# Substitutions in a minibinder against Hikeshi

The target is human Protein Hikeshi (HIKESHI).

Target sequence: MFGCLVAGRLVQTAAQQVAEDKFVFDLPDYESINHVVVFMLGTIPFPEGMGGSVYFSYPDSNGMPVWQLLGFVTNGKPSAIFKISGLKSGEGSQHPFGAMNIVRTPSVAQIGISVELLDSMAQQTPVGNAAVSSVDSFTQFTQKMLDNFYNFASSFAVSQAQMTPSPSEMFIPANVVLKWYENFQRRLAQNPLFW

Starting binder sequence: SVLYLAELVRQALQYVQYIYEKAKKHLEQGDVEKALRALQIAYKWAKMALERAQELGLTELIEEAQELIQQIEELMEKIRESQ

Predicted structure:
Amino acid sequence: MFGCLVAGRLVQTAAQQVAEDKFVFDLPDYESINHVVVFMLGTIPFPEGMGGSVYFSYPDSNGMPVWQLLGFVTNGKPSAIFKISGLKSGEGSQHPFGAMNIVRTPSVAQIGISVELLDSMAQQTPVGNAAVSSVDSFTQFTQKMLDNFYNFASSFAVSQAQMTPSPSEMFIPANVVLKWYENFQRRLAQNPLFW
Amino acid sequence: SVLYLAELVRQALQYVQYIYEKAKKHLEQGDVEKALRALQIAYKWAKMALERAQELGLTELIEEAQELIQQIEELMEKIRESQ
């Protein structure tokens, strides 16, 4: 039903069910994580009139869980990117003398998904700057990627007249997909927002 | 792949089974309202899982979903009769 993605890690697709309406993903070494993607796998949508409130939980300096509302996923907005780097505890420089012993709480954080009525979700306020809009950005990225691929591949198209007696068909050299992939990756590395 | 999609439907049915068992526990504790709310969610998800299994032609999962739907319906009816 749900997926959870952190850059450089395997996608998690097996949320632990902790209540009838609550699902959890563990995030080990959460202090190294800046962003988390939460998304619907697409097999089972939310029931009509329901959606998911997405929470981040980390242990405080006493080891007690702190839960913060990151934002929402719904059938209309089935994926979201959340910034969690500003939500971590135990950051250094709490002392006036920065050379003092800095204690980091070693722990596993959690992403919690609570299945709720949309009306109830409308009364909740996420923590500031946690949500990065994925609906417009992801749709725009996907469309730009498809446009980029189509334009690149079409520039290598040859007519069937160059290869067969039936000239109405077009062909693409087998390596065009690889060339596109390599070019797209290089551009993305130079400018992650070139799209 | 069909195998990956089958595993996701199976997972959804495992979640439904969990909710069904929790609903039974709520009834044992006398919390009829929590039991009915849990069963309503379980019913909706089981019906959606059945639709996915049917679309994918997953005969074993179709049968599992239908059996679970029947169990949920029977328990909801039993609760209504006892009120």

All structures here are computer models, and every effect on binding is predicted from them, not measured.

## Leu8→Trp

Leu8, in the binder's first helix, rests against the target's Thr43. What does Leu8→Trp do?

The variant ranks far worse than the starting design, which remains the current lead. It has no reliably modelled position on the target, so no new contacts can be assigned. The bulky indole ring may be too large for the space beside Thr43.

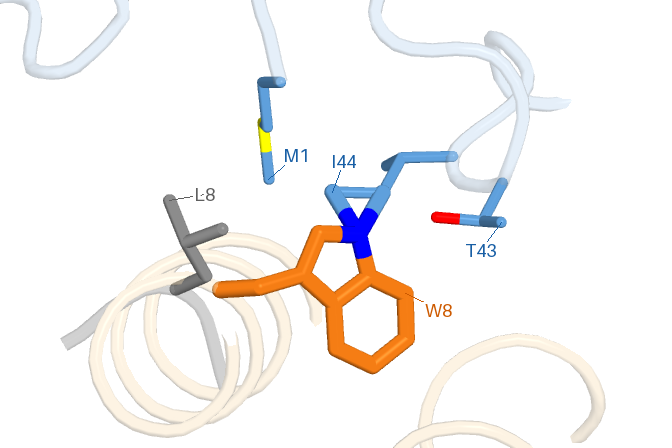
Leu8→Trp, with the old binder overlaid on the new pose, showing the old side chain in gray, the new one in orange, and target residues Met1, Thr43 and Ile44 in blue. Throughout, dashed lines are the polar contacts of just the one model drawn; the text follows the consensus of the predictions, so the two can differ.

## Gln11→Asn

The binder's Gln11, also in the first helix, hydrogen-bonds to the backbone of target Met1 and Thr13. How does Gln11→Asn fare?

It is predicted to diminish binding sharply and is not kept. Where this variant sits on the target is uncertain. Asparagine carries the same amide on a side chain one carbon shorter, so it plausibly cannot reach the backbone groups that glutamine does.

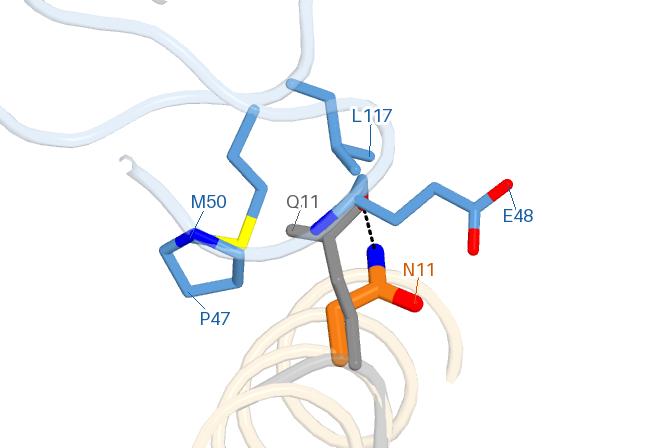
Gln11→Asn, with the old binder overlaid on the new pose and target Pro47, Glu48, Met50 and Leu117 drawn.

## Leu8→Asn

What happens when Leu8→Asn replaces the binder's nonpolar side chain against target Thr43 with a polar one?

This variant outperforms the starting design by a wide margin in silico and becomes the current lead. Asn8 still lies against Thr43 and now hydrogen-bonds to it, while binder Lys22 eases away from target Glu20. Threonine has a hydroxyl as well as a methyl group, which probably makes a compact polar partner a better match than leucine or tryptophan.

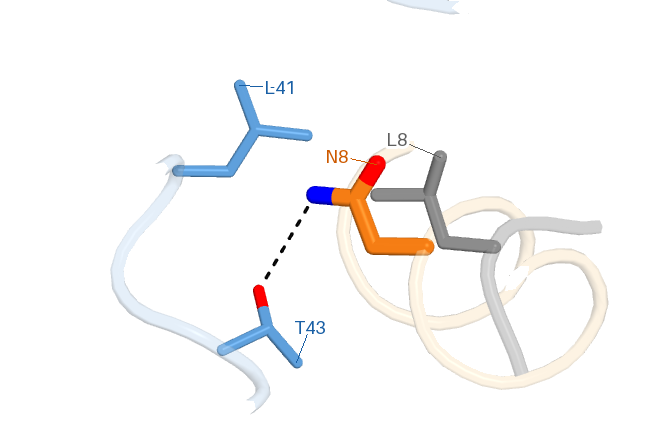
Leu8→Asn beside target Leu41 and Thr43.

## Lys22→Gly

In the current lead, Lys22 of the first helix only grazes the target's Glu20. What is the effect of removing its side chain with Lys22→Gly?

The substitution is expected to hurt, so Lys22 stays. Gly22 is likewise in only faint contact with Glu20. Elsewhere, binder Ser1, Tyr4 and Arg37 meet target Phe156, Phe152 and Leu117, respectively, but binder Asn8 loses its hydrogen bond to Thr43, and binder Trp45 leaves target Val115. Glycine favors helices poorly and may loosen this one enough to disturb distant contacts.

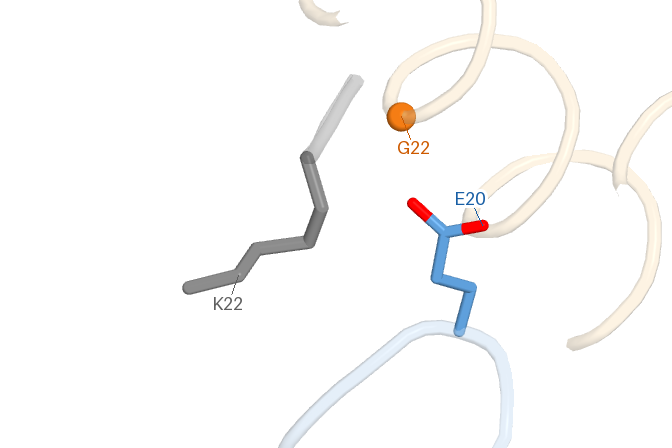
Lys22→Gly beside target Glu20.

## Lys22→Asn

How does Lys22→Asn compare, putting an amide where the binder's lysine brushes target Glu20?

It ranks worse than the current lead and is set aside. Asn22 does settle against Glu20. Binder Ala12 also gains target Met1, and binder Met48 gains target Phe46 and Pro47, but binder Trp45 and Met48 both lose target Ile44. Asparagine's low helix propensity may be a cost here, without the compensating hydrogen bond it makes at position 8.

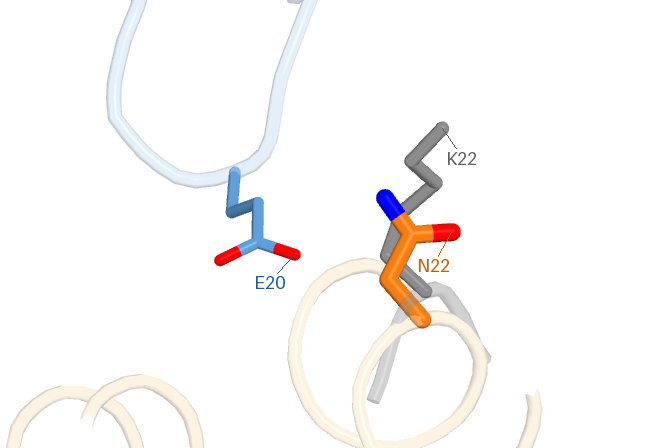
Lys22→Asn with target Glu20.

## Lys22→Ser

And what of Lys22→Ser, which offers a small hydroxyl in place of lysine's glancing contact with target Glu20?

Predicted binding is essentially unchanged, and the current lead keeps its lysine. Ser22 touches Glu20 and hydrogen-bonds to it, yet binder Ile41, Lys44 and Trp45 lose their respective contacts with target Met50, Pro47 and Ile44. The new bond, which neither glycine nor asparagine makes, may roughly offset those losses.

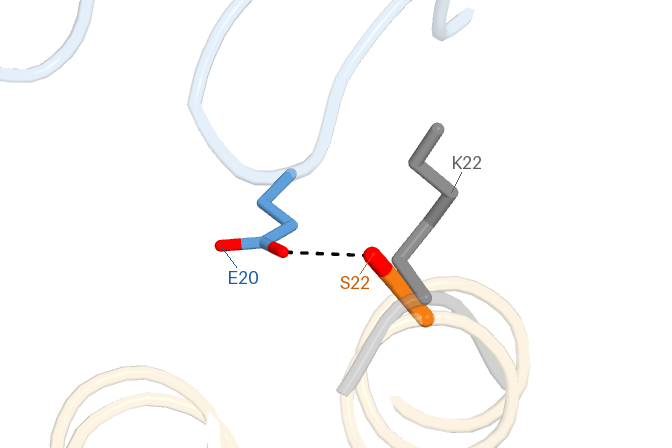
Lys22→Ser next to target Glu20.

## His26→Gln

A turn further along the first helix, binder His26 hydrogen-bonds to target Glu20. What follows from His26→Gln?

The variant underperforms badly in silico, and the current lead stands. No dependable arrangement of the complex emerges. Glutamine can donate hydrogen bonds, but its flexible, neutral side chain may hold the carboxylate less well than the histidine ring does.

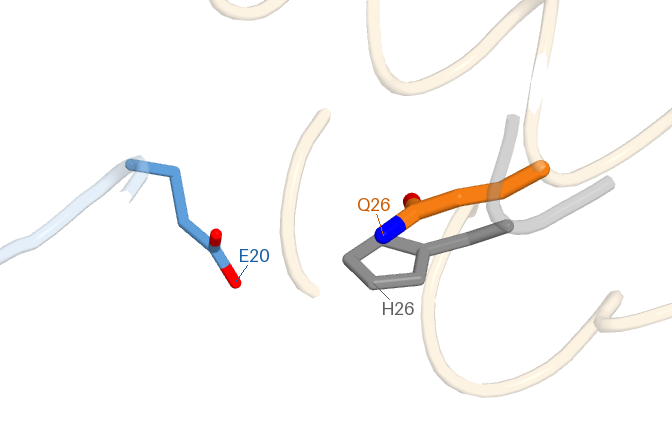
His26→Gln beside target Glu20.

## His26→Lys

His26→Lys swaps the binder histidine that bonds to target Glu20 for a positively charged amine. How does it rank?

It ranks far worse than the current lead and is dropped. The binder's placement is again too uncertain for its contacts to be read. A positive charge near Glu20 is apparently not sufficient, perhaps because the shape of the donor group also matters.

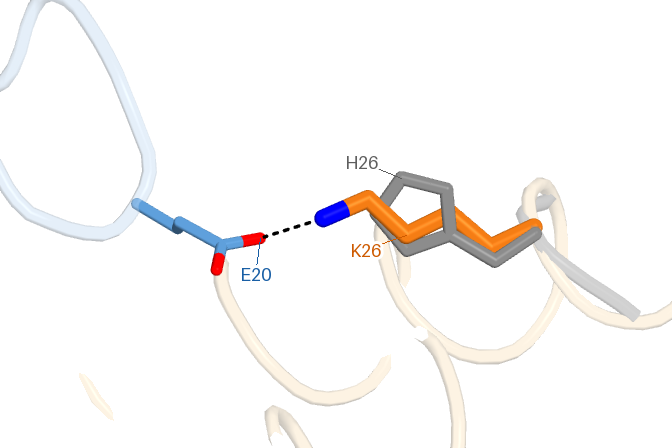
His26→Lys and target Glu20, with the old binder overlaid on the new pose.

## His26→Arg

What if His26→Arg replaces the same hydrogen-bonding partner of target Glu20 with a guanidinium group?

This substitution is predicted to boost binding, and it joins Asn8 in the current lead. Arg26 lies against Glu20 and forms a salt bridge with it. Binder Lys22 regains close contact with that glutamate, while binder Tyr18 loses it. Arginine combines charge with a flat array of hydrogen-bond donors, which likely suits the carboxylate in a way that lysine and glutamine do not.

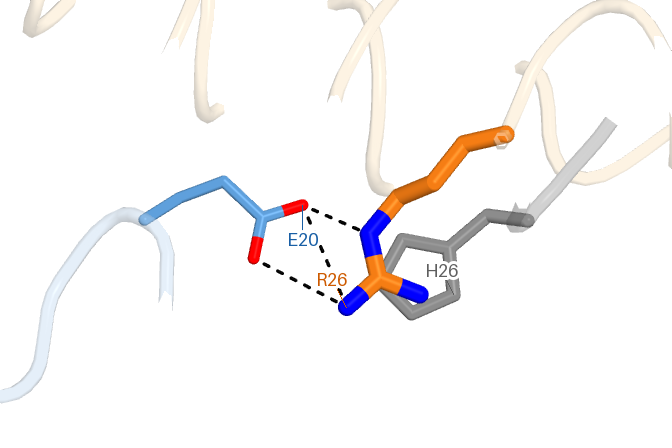
His26→Arg with target Glu20.

## Gln11→Val and Lys44→Leu

Binder Gln11 bonds to the backbone of target Met1 and Thr13, and Lys44, in the binder's second helix, leans on target Pro47. What do Gln11→Val and Lys44→Leu do together?

The pair is expected to hurt severely, and neither is carried forward. The modelled complex is too doubtful to show new contacts. Valine's side chain cannot hydrogen-bond, so position 11 is a reasonable suspect given the result with asparagine there, but the effect of Lys44→Leu cannot be separated out.

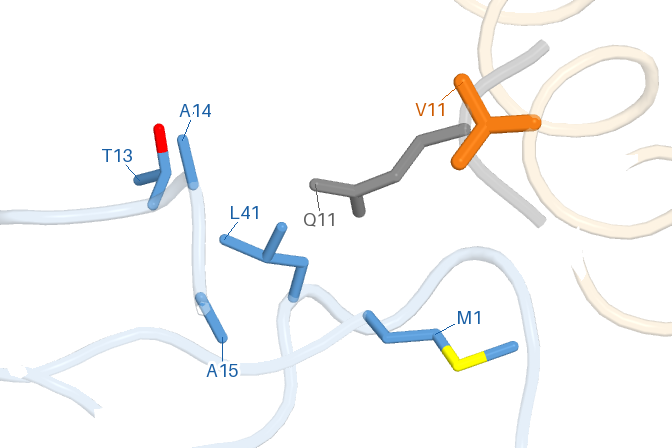
Gln11→Val among target Met1, Thr13, Ala14, Ala15 and Leu41.

## Ile41→Phe

Ile41, in the binder's second helix, touches the target's Met50. How does the design respond to Ile41→Phe?

It underperforms the current lead by a large margin in silico and is not adopted. Phe41 reaches target Pro47 and Val115 as well as Met50. However, binder Gln11 loses its bond to the target's Met1 backbone, binder Ala12 parts from target Ile44, and binder Arg26 no longer lies closely against target Glu20. The larger ring may gain its own contacts by levering the first helix out of place.

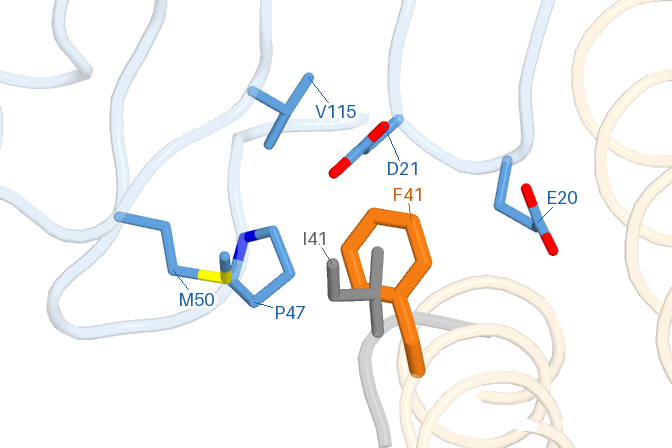
Ile41→Phe among target Glu20, Asp21, Pro47, Met50 and Val115.

## Ile41→Leu and Met48→Leu

On the binder's second helix, Ile41 meets target Met50, while Met48 covers target Ile44 and Pro45. What comes of combining Ile41→Leu with Met48→Leu?

Together they are expected to help, and both enter the current lead. Leu41 keeps Met50 and adds target Asp21. Leu48 retains Pro45, though neither it nor binder Trp45 now sits against target Ile44. Leucine favors helices and may fit this surface without the bulk of phenylalanine, but the contacts do not clearly explain the gain, and neither substitution can be credited alone.

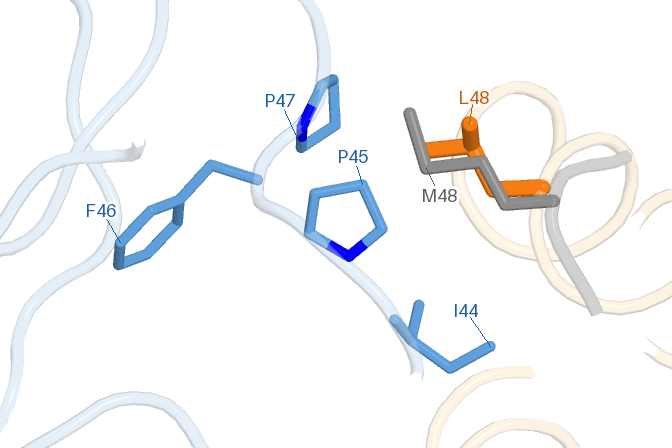
Met48→Leu beside target Ile44, Pro45, Phe46 and Pro47.

## Gln11→Trp

Binder Gln11 still hydrogen-bonds to the backbone of target Met1 and Thr13. Where does Gln11→Trp leave the design?

The substitution is predicted to diminish binding greatly, so glutamine stays. Trp11 touches target Ala14 and makes neither backbone bond. Binder Ser1, Val2 and Tyr4 pick up target Ile172, Met170 and Phe152, respectively, while binder Arg26 and Leu41 lose their packing against target Glu20 and Met50. This suggests that the binder shifts when a large ring replaces its polar anchor.

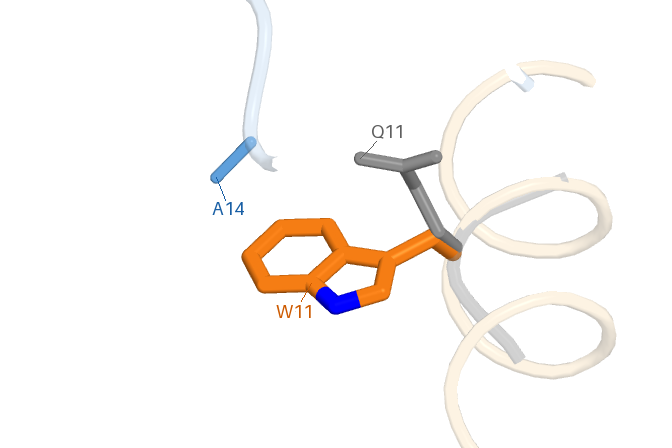
Gln11→Trp and target Ala14, with the old binder overlaid on the new pose.

## Trp45→Tyr

Trp45, in the binder's second helix, nestles among target Met1, Phe23, Pro47 and Val115 and hydrogen-bonds to the backbone of target Pro45. What does Trp45→Tyr change?

The variant ranks far worse, leaving the current lead as it is. Tyr45 keeps Met1 and Pro47 and adds target Ile44, but gives up Phe23, Val115 and the backbone bond. Binder Arg26 also loses its packing against target Glu20. Tyrosine probably cannot match the way the indole fills this hydrophobic site while presenting a donor to the backbone.

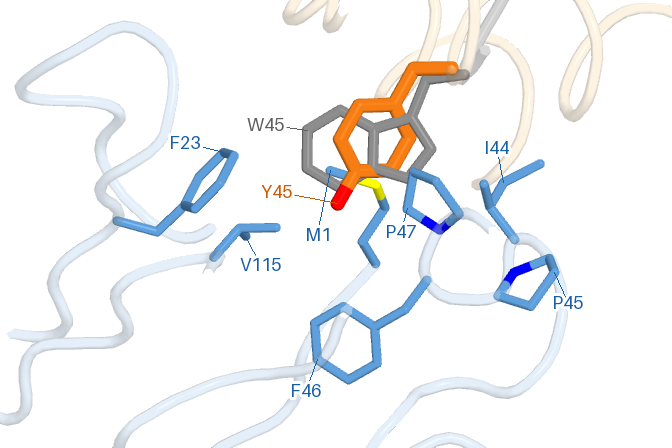
Trp45→Tyr among target Met1, Phe23, Ile44, Pro45, Phe46, Pro47 and Val115.

## The final design

Which design ranks best overall?

It is the one carrying Leu8→Asn, His26→Arg, Ile41→Leu and Met48→Leu. It far outperforms the starting design in silico, and its interface is predicted with confidence.

Final binder sequence: SVLYLAENVRQALQYVQYIYEKAKKRLEQGDVEKALRALQLAYKWAKLALERAQELGLTELIEEAQELIQQIEELMEKIRESQ

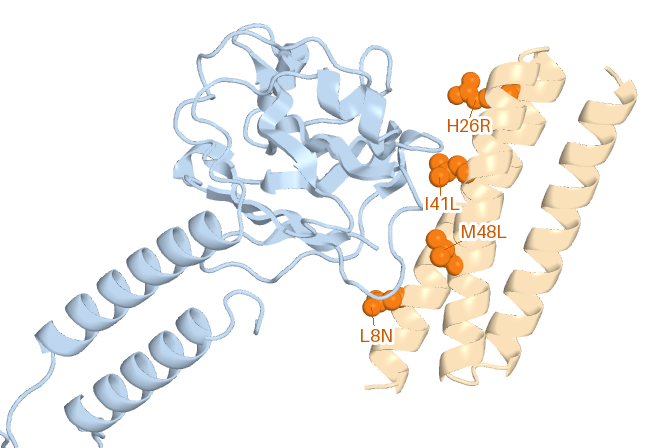
The whole final complex, with the target in pale blue, the binder in pale orange, and the side chains that differ from the start as orange spheres.

## What does Hikeshi want from a binder?

Along the binder's first helix, the predictions favor polar side chains of particular length and shape: asparagine at position 8 for target Thr43, glutamine at 11 for the backbone of target Met1 and Thr13, and arginine at 26 for target Glu20. Between them, binder Tyr15 lies against target Met1, Gln17 and Phe23, and binder Tyr18 against target Gln17 and Ala19, though no variant tests either tyrosine. At position 22, lysine and serine rank about equally.

Along the second helix, they favor hydrophobic side chains. Tryptophan at 45 occupies the site formed by target Met1, Phe23, Pro47 and Val115. Leucines at 41 and 48, tested only as a pair, flank it against target Met50 and Pro45.

The predictions disfavor tryptophan at binder positions 8 and 11, phenylalanine at 41, a shorter amide at 11, glycine or asparagine at 22, glutamine or lysine at 26, and tyrosine at 45. Across these variants, extra contacts tend to count for little when they come at the expense of the modelled hydrogen bonds to the target.